# Mutating a minibinder against a Vibrio sigma-70 region 2 protein

The target was an RNA polymerase sigma-70 region 2 domain-containing protein from Vibrio.

Target sequence: MRSLEMKAPNRKERIDDLLQHVANEVYAFVHESGQTSNEGWVSSVVIQKQLGLKQYCAPIGSSNDTPKSWLFNIVMRRLQEQNKVEYRRAGSRVSYRSSHFH

Starting binder sequence: SLDELPEPRREFARLEVIYHIEDEAEKIQPLSPEQLRRYKEALEEVKGYPLEEAFERIIDVMASFFESEELRERFLRSAREVVEDYRREVQ

This is the structural model for those sequences.
């Protein structure tokens, strides 16, 4: 047992925990939506639109030509690395499916 | 036809296709507040339509937002591919 009390997590750890909570919510949406989709696939556009994730993009003052969904992409990359979602690209359509679909 | 899908698959198809059409338009140029209002009015109009007719009406309304013939043709091509691609995916 460490001495009196464990120190609060540093900022790096707190940020990572917050990102994981966001990822858990996104995963739950993909999994639940997959029950009504074609074979579990949910398009990136649907995920972003329904969860309001398109707004989390480049900082003010950066390039304004093509706003990018940075938070969405970070979160989906994390879920892929955790083997929680599968990725599929068919032409311009990008979709995700819960690895636990069924 | 996508209208032959059973519920809830048909409503999900509606979301997938309409959101993707909207995204294709926004990739070319963002909607102005007035265009957004007209788009939302069109969404209300097509609620009673068969899905395939709803998609064509939404595409026509959004195509009218582009004054450039070149951009309008680019949007029309992309939007119709969205519908065709989804139709192939579920069949």

All structures were computer models, and the effects on binding were predicted from them rather than measured.

## 1. E22F and Y86R

The first mutant combined E22F in binder helix 1 with Y86R in helix 4, and predicted binding was greatly reduced. E22 had formed a salt bridge with target K49, while Y86 had rested against target R93. Phenylalanine cannot pair with a lysine in that way, and arginine might repel R93. The mutant could not be placed reliably, however, and neither mutation can be blamed individually.

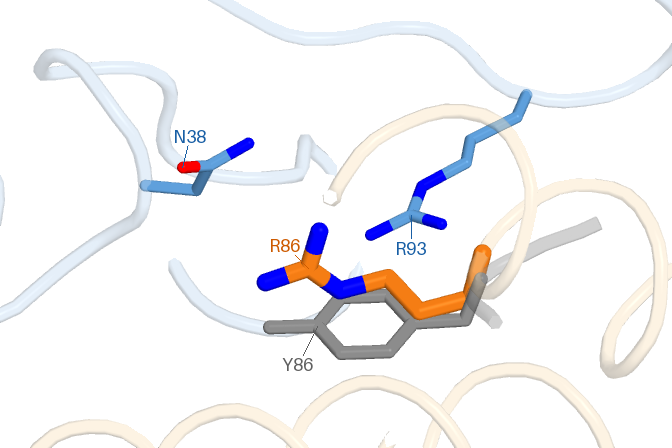
Y86R near target N38 and R93, with the old side chain in gray, the new one in orange and target residues in blue. Only one of the repeated predictions is pictured each time, with dashes for its possible hydrogen bonds; some don't hold up in repeat predictions, and the text doesn't count them.

## 2. V90L

V90L, in helix 4, reduced predicted binding. Valine had packed against N38 in a target loop, whereas leucine found no lasting contact. Binder F12 also traded target V42 for S33, and binder E16 stopped packing against target S43. The longer side chain may have fitted poorly beside the loop and disturbed the seating of helix 1.

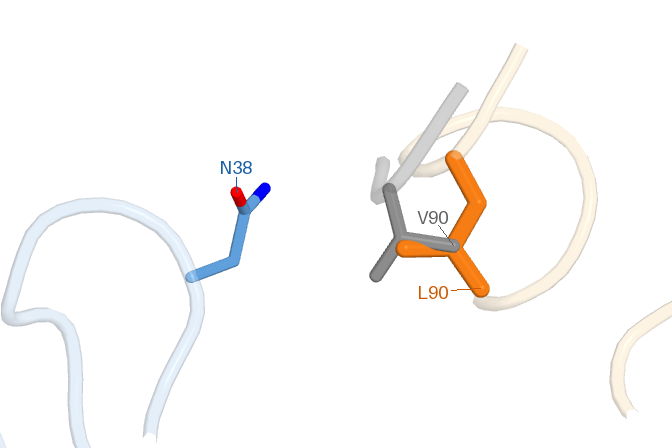
V90L beside target N38.

## 3. R9Y and E24S

With R9Y and E24S together in helix 1, predicted binding was sharply reduced. R9 had hydrogen-bonded to target N38, while E24 had no consistent partner. Losing the arginine's bond is a plausible cause, but the mutations came as a pair and gave no dependable model of the complex.

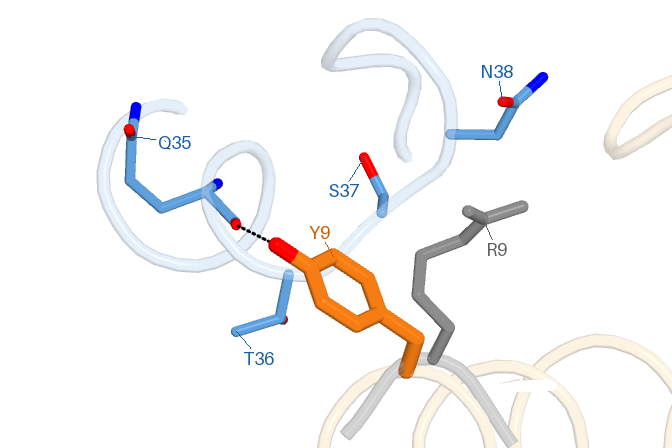
R9Y with target Q35, T36, S37 and N38.

## 4. E89Y

The helix 4 mutation E89Y reduced predicted binding. Glutamate had formed salt bridges with target R88 and R93. Tyrosine kept the hydrogen bond from its own backbone to target N38, added one to the N38 backbone, and packed against N38 and R88. These gains apparently did not make up for removing a negative charge beside the arginines.

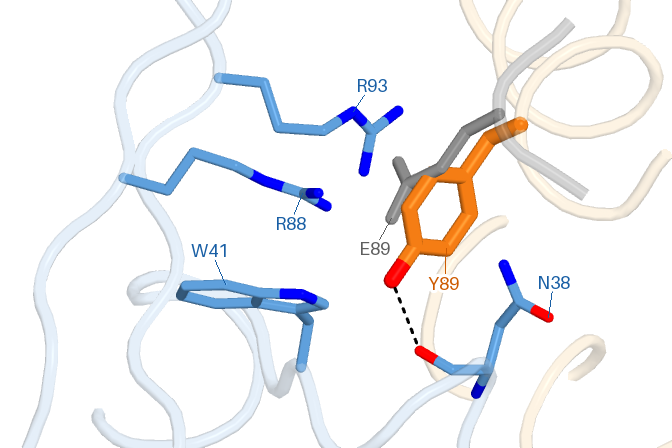
E89Y among target N38, W41, R88 and R93.

## 5. E16M and D23A

Pairing E16M with D23A in helix 1 left predicted binding greatly reduced. E16 had hydrogen-bonded to the side chain and backbone of target S43, packed against S43 and V46, and paired with R93. Binder D23 had touched target V45 and formed a salt bridge with K54. No reliable binding arrangement emerged, possibly because the nonpolar replacements could not supply those polar bonds, though their separate effects are unknown.

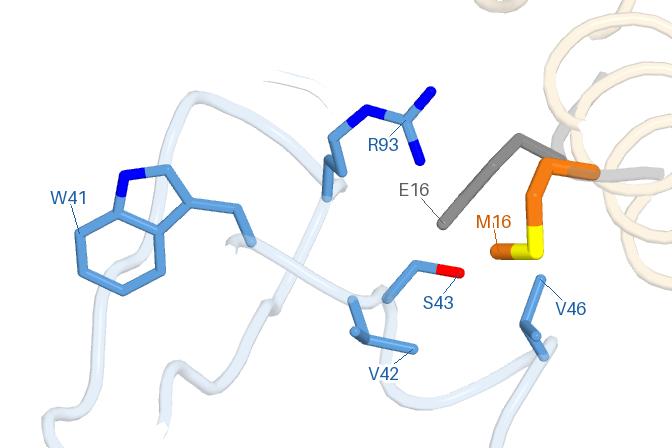
E16M overlaid on the parent's pose, with target W41, V42, S43, V46 and R93.

## 6. K40E

K40E, in helix 2, improved predicted binding, and this mutant became the parent sequence. Neither lysine nor glutamate made steady contact with the target, so the contacts do not explain the gain. A more negative binder might suit the lysines and arginines at this target site, but that is only an inference.

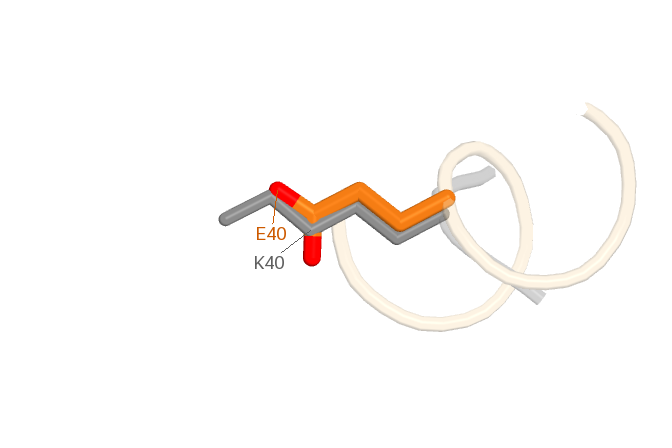
K40E, with no target residue near enough to draw.

## 7. R9N

On the new parent sequence, R9N strongly reduced predicted binding. Asparagine did not keep the arginine's hydrogen bond to target N38, and the binder shifted. Its P8 left target T36, its F12 left target V42, and its E16 lost the bond to the target S43 backbone, although binder D85 gained one to the target S92 backbone. Arginine's reach probably helped hold this end of helix 1 in place, which would also fit mutant 3.

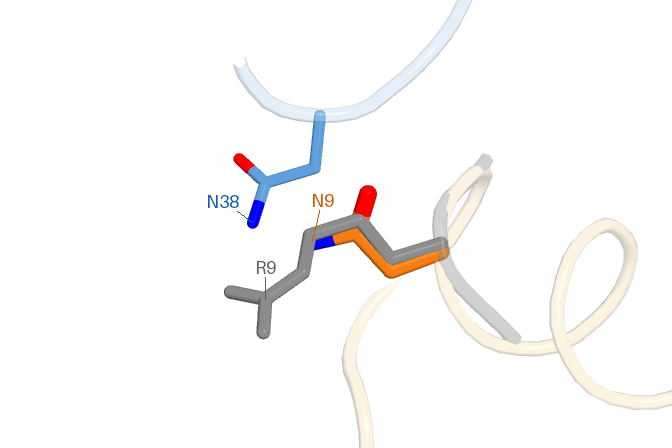
R9N near target N38, with the old binder overlaid on the new pose.

## 8. F12L

Predicted binding was greatly reduced by F12L in helix 1. The phenylalanine had lain against target T36, S37 and V42, but leucine reached only S37. Binder E16 lost its bond to the target S43 backbone and binder H20 lost contact with target R93, while binder D85 again bonded to the target S92 backbone. The broad ring seemed to fill this patch in a way that the smaller leucine could not.

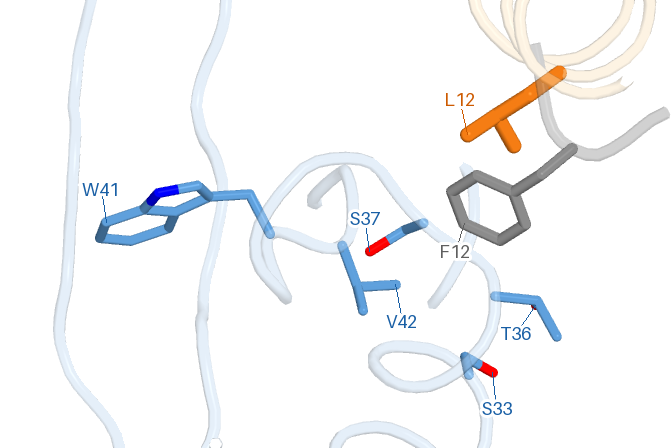
F12L with target S33, T36, S37, W41 and V42.

## 9. S78A

S78A, in helix 4, left predicted binding essentially unchanged. Neither residue held a contact with the target, so removing the hydroxyl presumably cost the interface little. The parent sequence kept its serine.

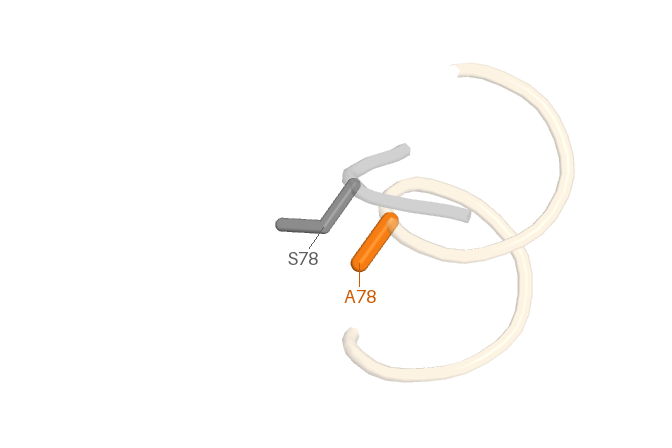
S78A, with no target residue within drawing range.

## 10. E22D

With E22D, predicted binding was about the same, and the mutation was not adopted. Aspartate preserved the salt bridge to target K49, and binder L15 picked up packing against target Q50. In this background, the shorter acid appeared able to do the same job.

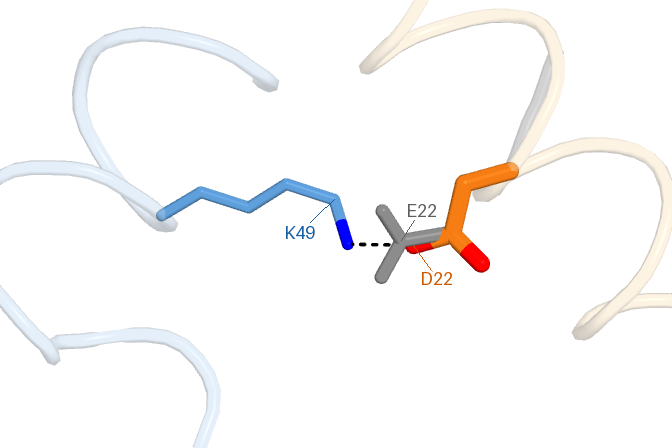
E22D beside target K49.

## 11. E26Y and V82Q

Combining E26Y in helix 1 with V82Q in helix 4 left predicted binding roughly unchanged. E26 had formed a salt bridge with target K54, whereas tyrosine had no stable partner. V82 had only grazed target R93, but glutamine hydrogen-bonded to it through both backbone and side chain. A loss and a gain may have cancelled, or both may have been minor. Neither mutation was kept.

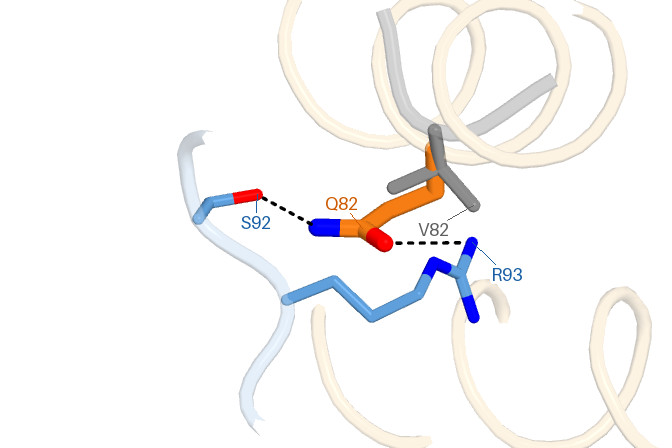
V82Q near target S92 and R93.

## 12. E16L and E22K

The double mutant E16L and E22K showed severely reduced predicted binding. It could not be positioned with confidence, so any explanation rests on the parent's contacts. Leucine cannot reproduce the polar bonds from E16 to target S43 and R93, and lysine at position 22 would face the like charge of target K49. Either mutation, or both, could have been responsible.

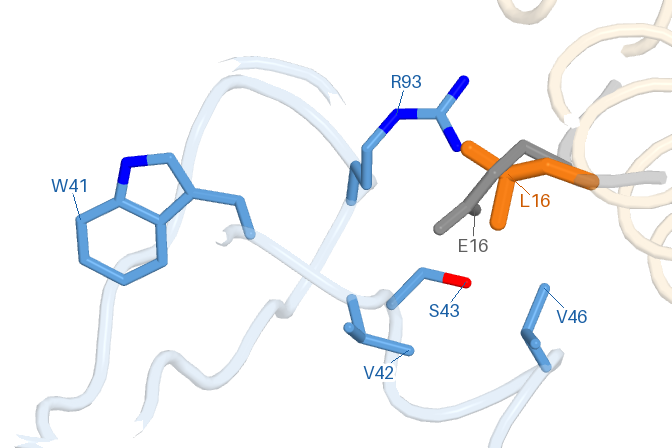
E16L superimposed on the parent's pose, with target W41, V42, S43, V46 and R93.

## 13. D23N

D23N reduced predicted binding. Asparagine still packed against target V45, but the salt bridge to target K54 became an ordinary hydrogen bond. Because the two side chains are nearly the same size and shape, this comparison suggests that the negative charge itself mattered.

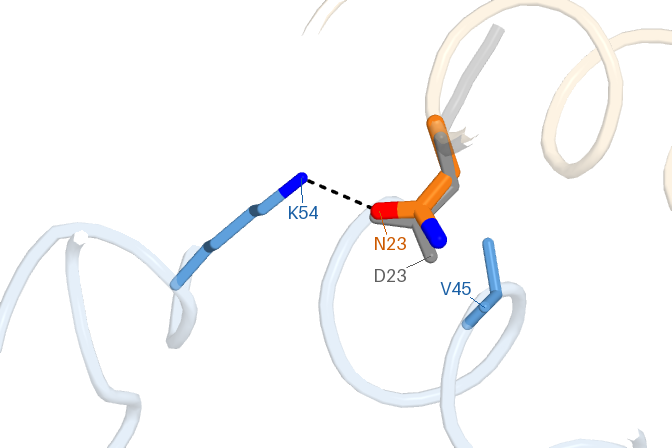
D23N with target V45 and K54.

## 14. H20N

Predicted binding was improved by H20N in helix 1, which joined K40E in the parent sequence. Histidine had hydrogen-bonded to target R93 and packed against it. Asparagine retained that packing, hydrogen-bonded to target S43 instead, and also touched target V45. The compact amide may have fitted better beside S43, where binder E16 was already bonded.

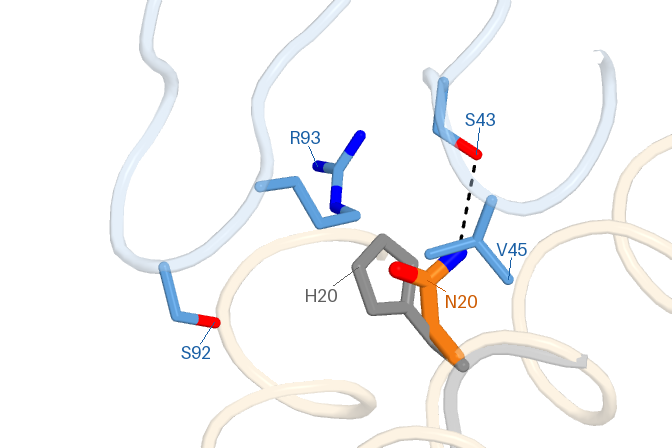
H20N among target S43, V45, S92 and R93.

## 15. E89W

For E89W, predicted binding was reduced. Tryptophan kept the backbone hydrogen bond to target N38 and spread across W41, R88, A90, R93 and S95. However, the salt bridges to target R88 and R93 disappeared, as did the packing of binder N20 against R93. As with tyrosine, extra surface seemed a poor exchange for the charge.

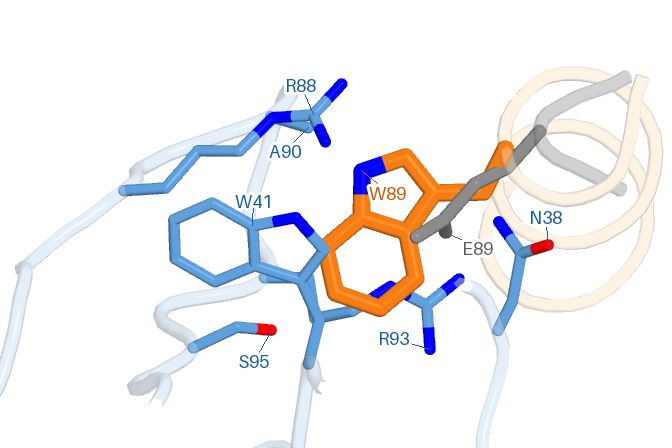
E89W with target N38, W41, R88, A90, R93 and S95.

## 16. S78A and D85W

Together, S78A and D85W in helix 4 improved predicted binding, and both were carried forward. D85 had only brushed target A90, G91 and R93, whereas tryptophan packed against R93. Binder A78 made just a glancing contact with that arginine.

Target R93 also changed partners. It lost its salt bridges to binder E16 and E89 and its packing with N20, but gained a salt bridge to E24 and a hydrogen bond to N20. Elsewhere, binder F12 reached target S33. Since S78A alone had been neutral on an earlier parent, the tryptophan was the likelier cause, perhaps by giving the arginine a flat surface to lie on.

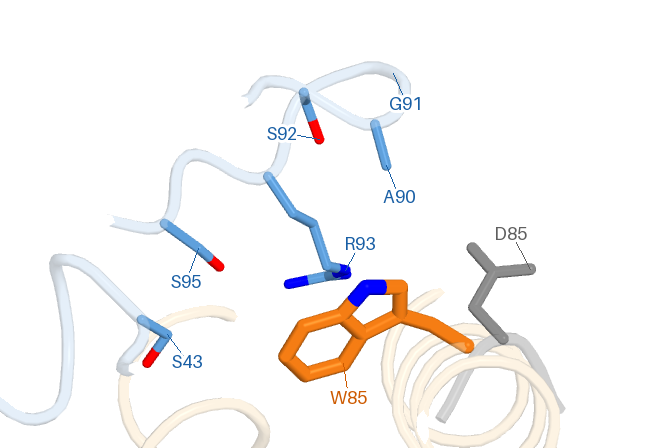
D85W with target S43, A90, G91, S92, R93 and S95.

## 17. E22D

When E22D was repeated on the updated parent sequence, predicted binding was greatly reduced. Glutamate had still been paired with target K49, but the aspartate mutant gave no trustworthy complex. The contacts do not explain the difference from mutant 10. The intervening mutations may have left less tolerance for a shorter side chain.

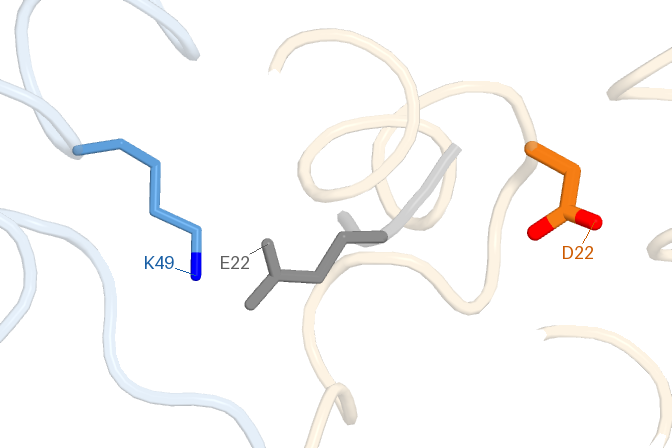
E22D laid over the parent's pose, beside target K49.

## 18. L15E

L15E, in helix 1, made no appreciable difference to predicted binding and was not kept. Leucine's packing against target V46 gave way to a hydrogen bond with target Q50, and binder F12 lost contact with target S33. The new polar contact may have roughly offset the lost packing.

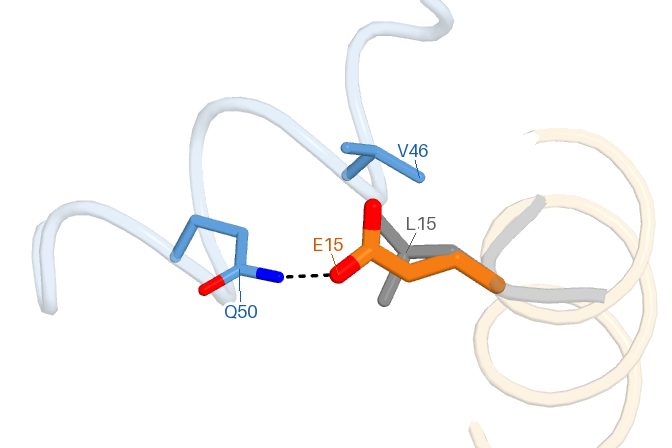
L15E near target V46 and Q50.

## 19. E24Q

E24Q reduced predicted binding. The salt bridge to target R93 was lost, and glutamine found no steady replacement. Binder N20 also lost its hydrogen bond to R93, and binder V90 came away from target N38. New contacts from binder W85 to target A90 and from binder E89 to target N38 apparently did not compensate. Although E24 had no partner in the starting design, its charge now seemed to help position R93.

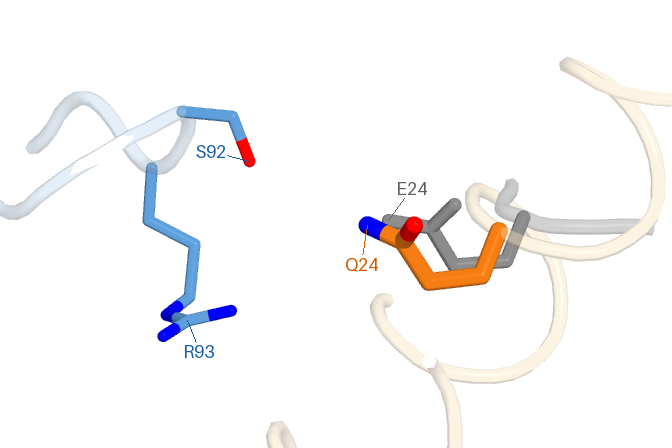
E24Q near target S92 and R93.

## What the predictions favor for this target

The best design was mutant 16, carrying H20N, K40E, S78A and D85W. Its complex was modelled with confidence, and predicted binding was greatly improved over the start.

Final binder sequence: SLDELPEPRREFARLEVIYNIEDEAEKIQPLSPEQLRRYEEALEEVKGYPLEEAFERIIDVMASFFESEELRERFLRAAREVVEWYRREVQ

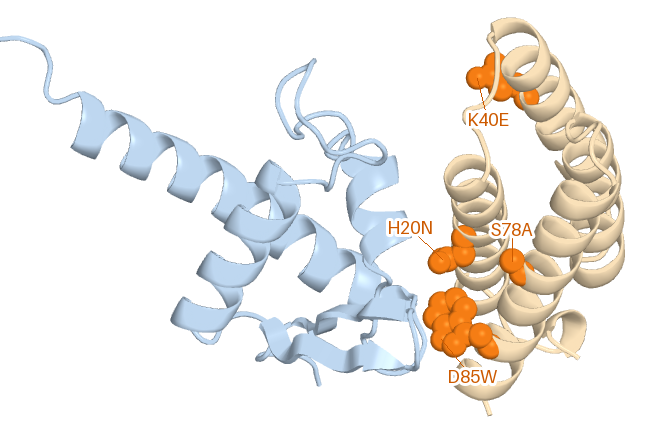
The final complex, with the target in pale blue, the binder in pale orange and the side chains changed by H20N, K40E, S78A and D85W as orange spheres.

The predictions favor acidic binder residues facing the target's basic ones: E22 at K49, D23 at K54, E24 at R93 and E89 at R88. Binder E26 also paired with target K54, though the evidence that it was needed was weaker. K40E helped without any direct contact.

Helix 1 carried most of the interface. There the models favor a long R9 reaching target N38, an aromatic F12 covering target S33, T36, S37 and V42, and a small amide at position 20 beside target S43. Binder E16 hydrogen-bonded to S43 as well, but was only replaced in double mutants. Binder Y19 lay against target V46, K49 and Q50 and was never varied. On helix 4, the preferred residues were a tryptophan at position 85 against target R93, tested only alongside S78A, and a compact valine at position 90 against target N38.

The predictions argue against shrinking binder R9 or F12, neutralizing D23 or E24, lengthening V90, or trading E89 for an aromatic residue, even one that touches more of the target. They also favor keeping the full length of E22, since aspartate was tolerated in one parent sequence and very costly in another.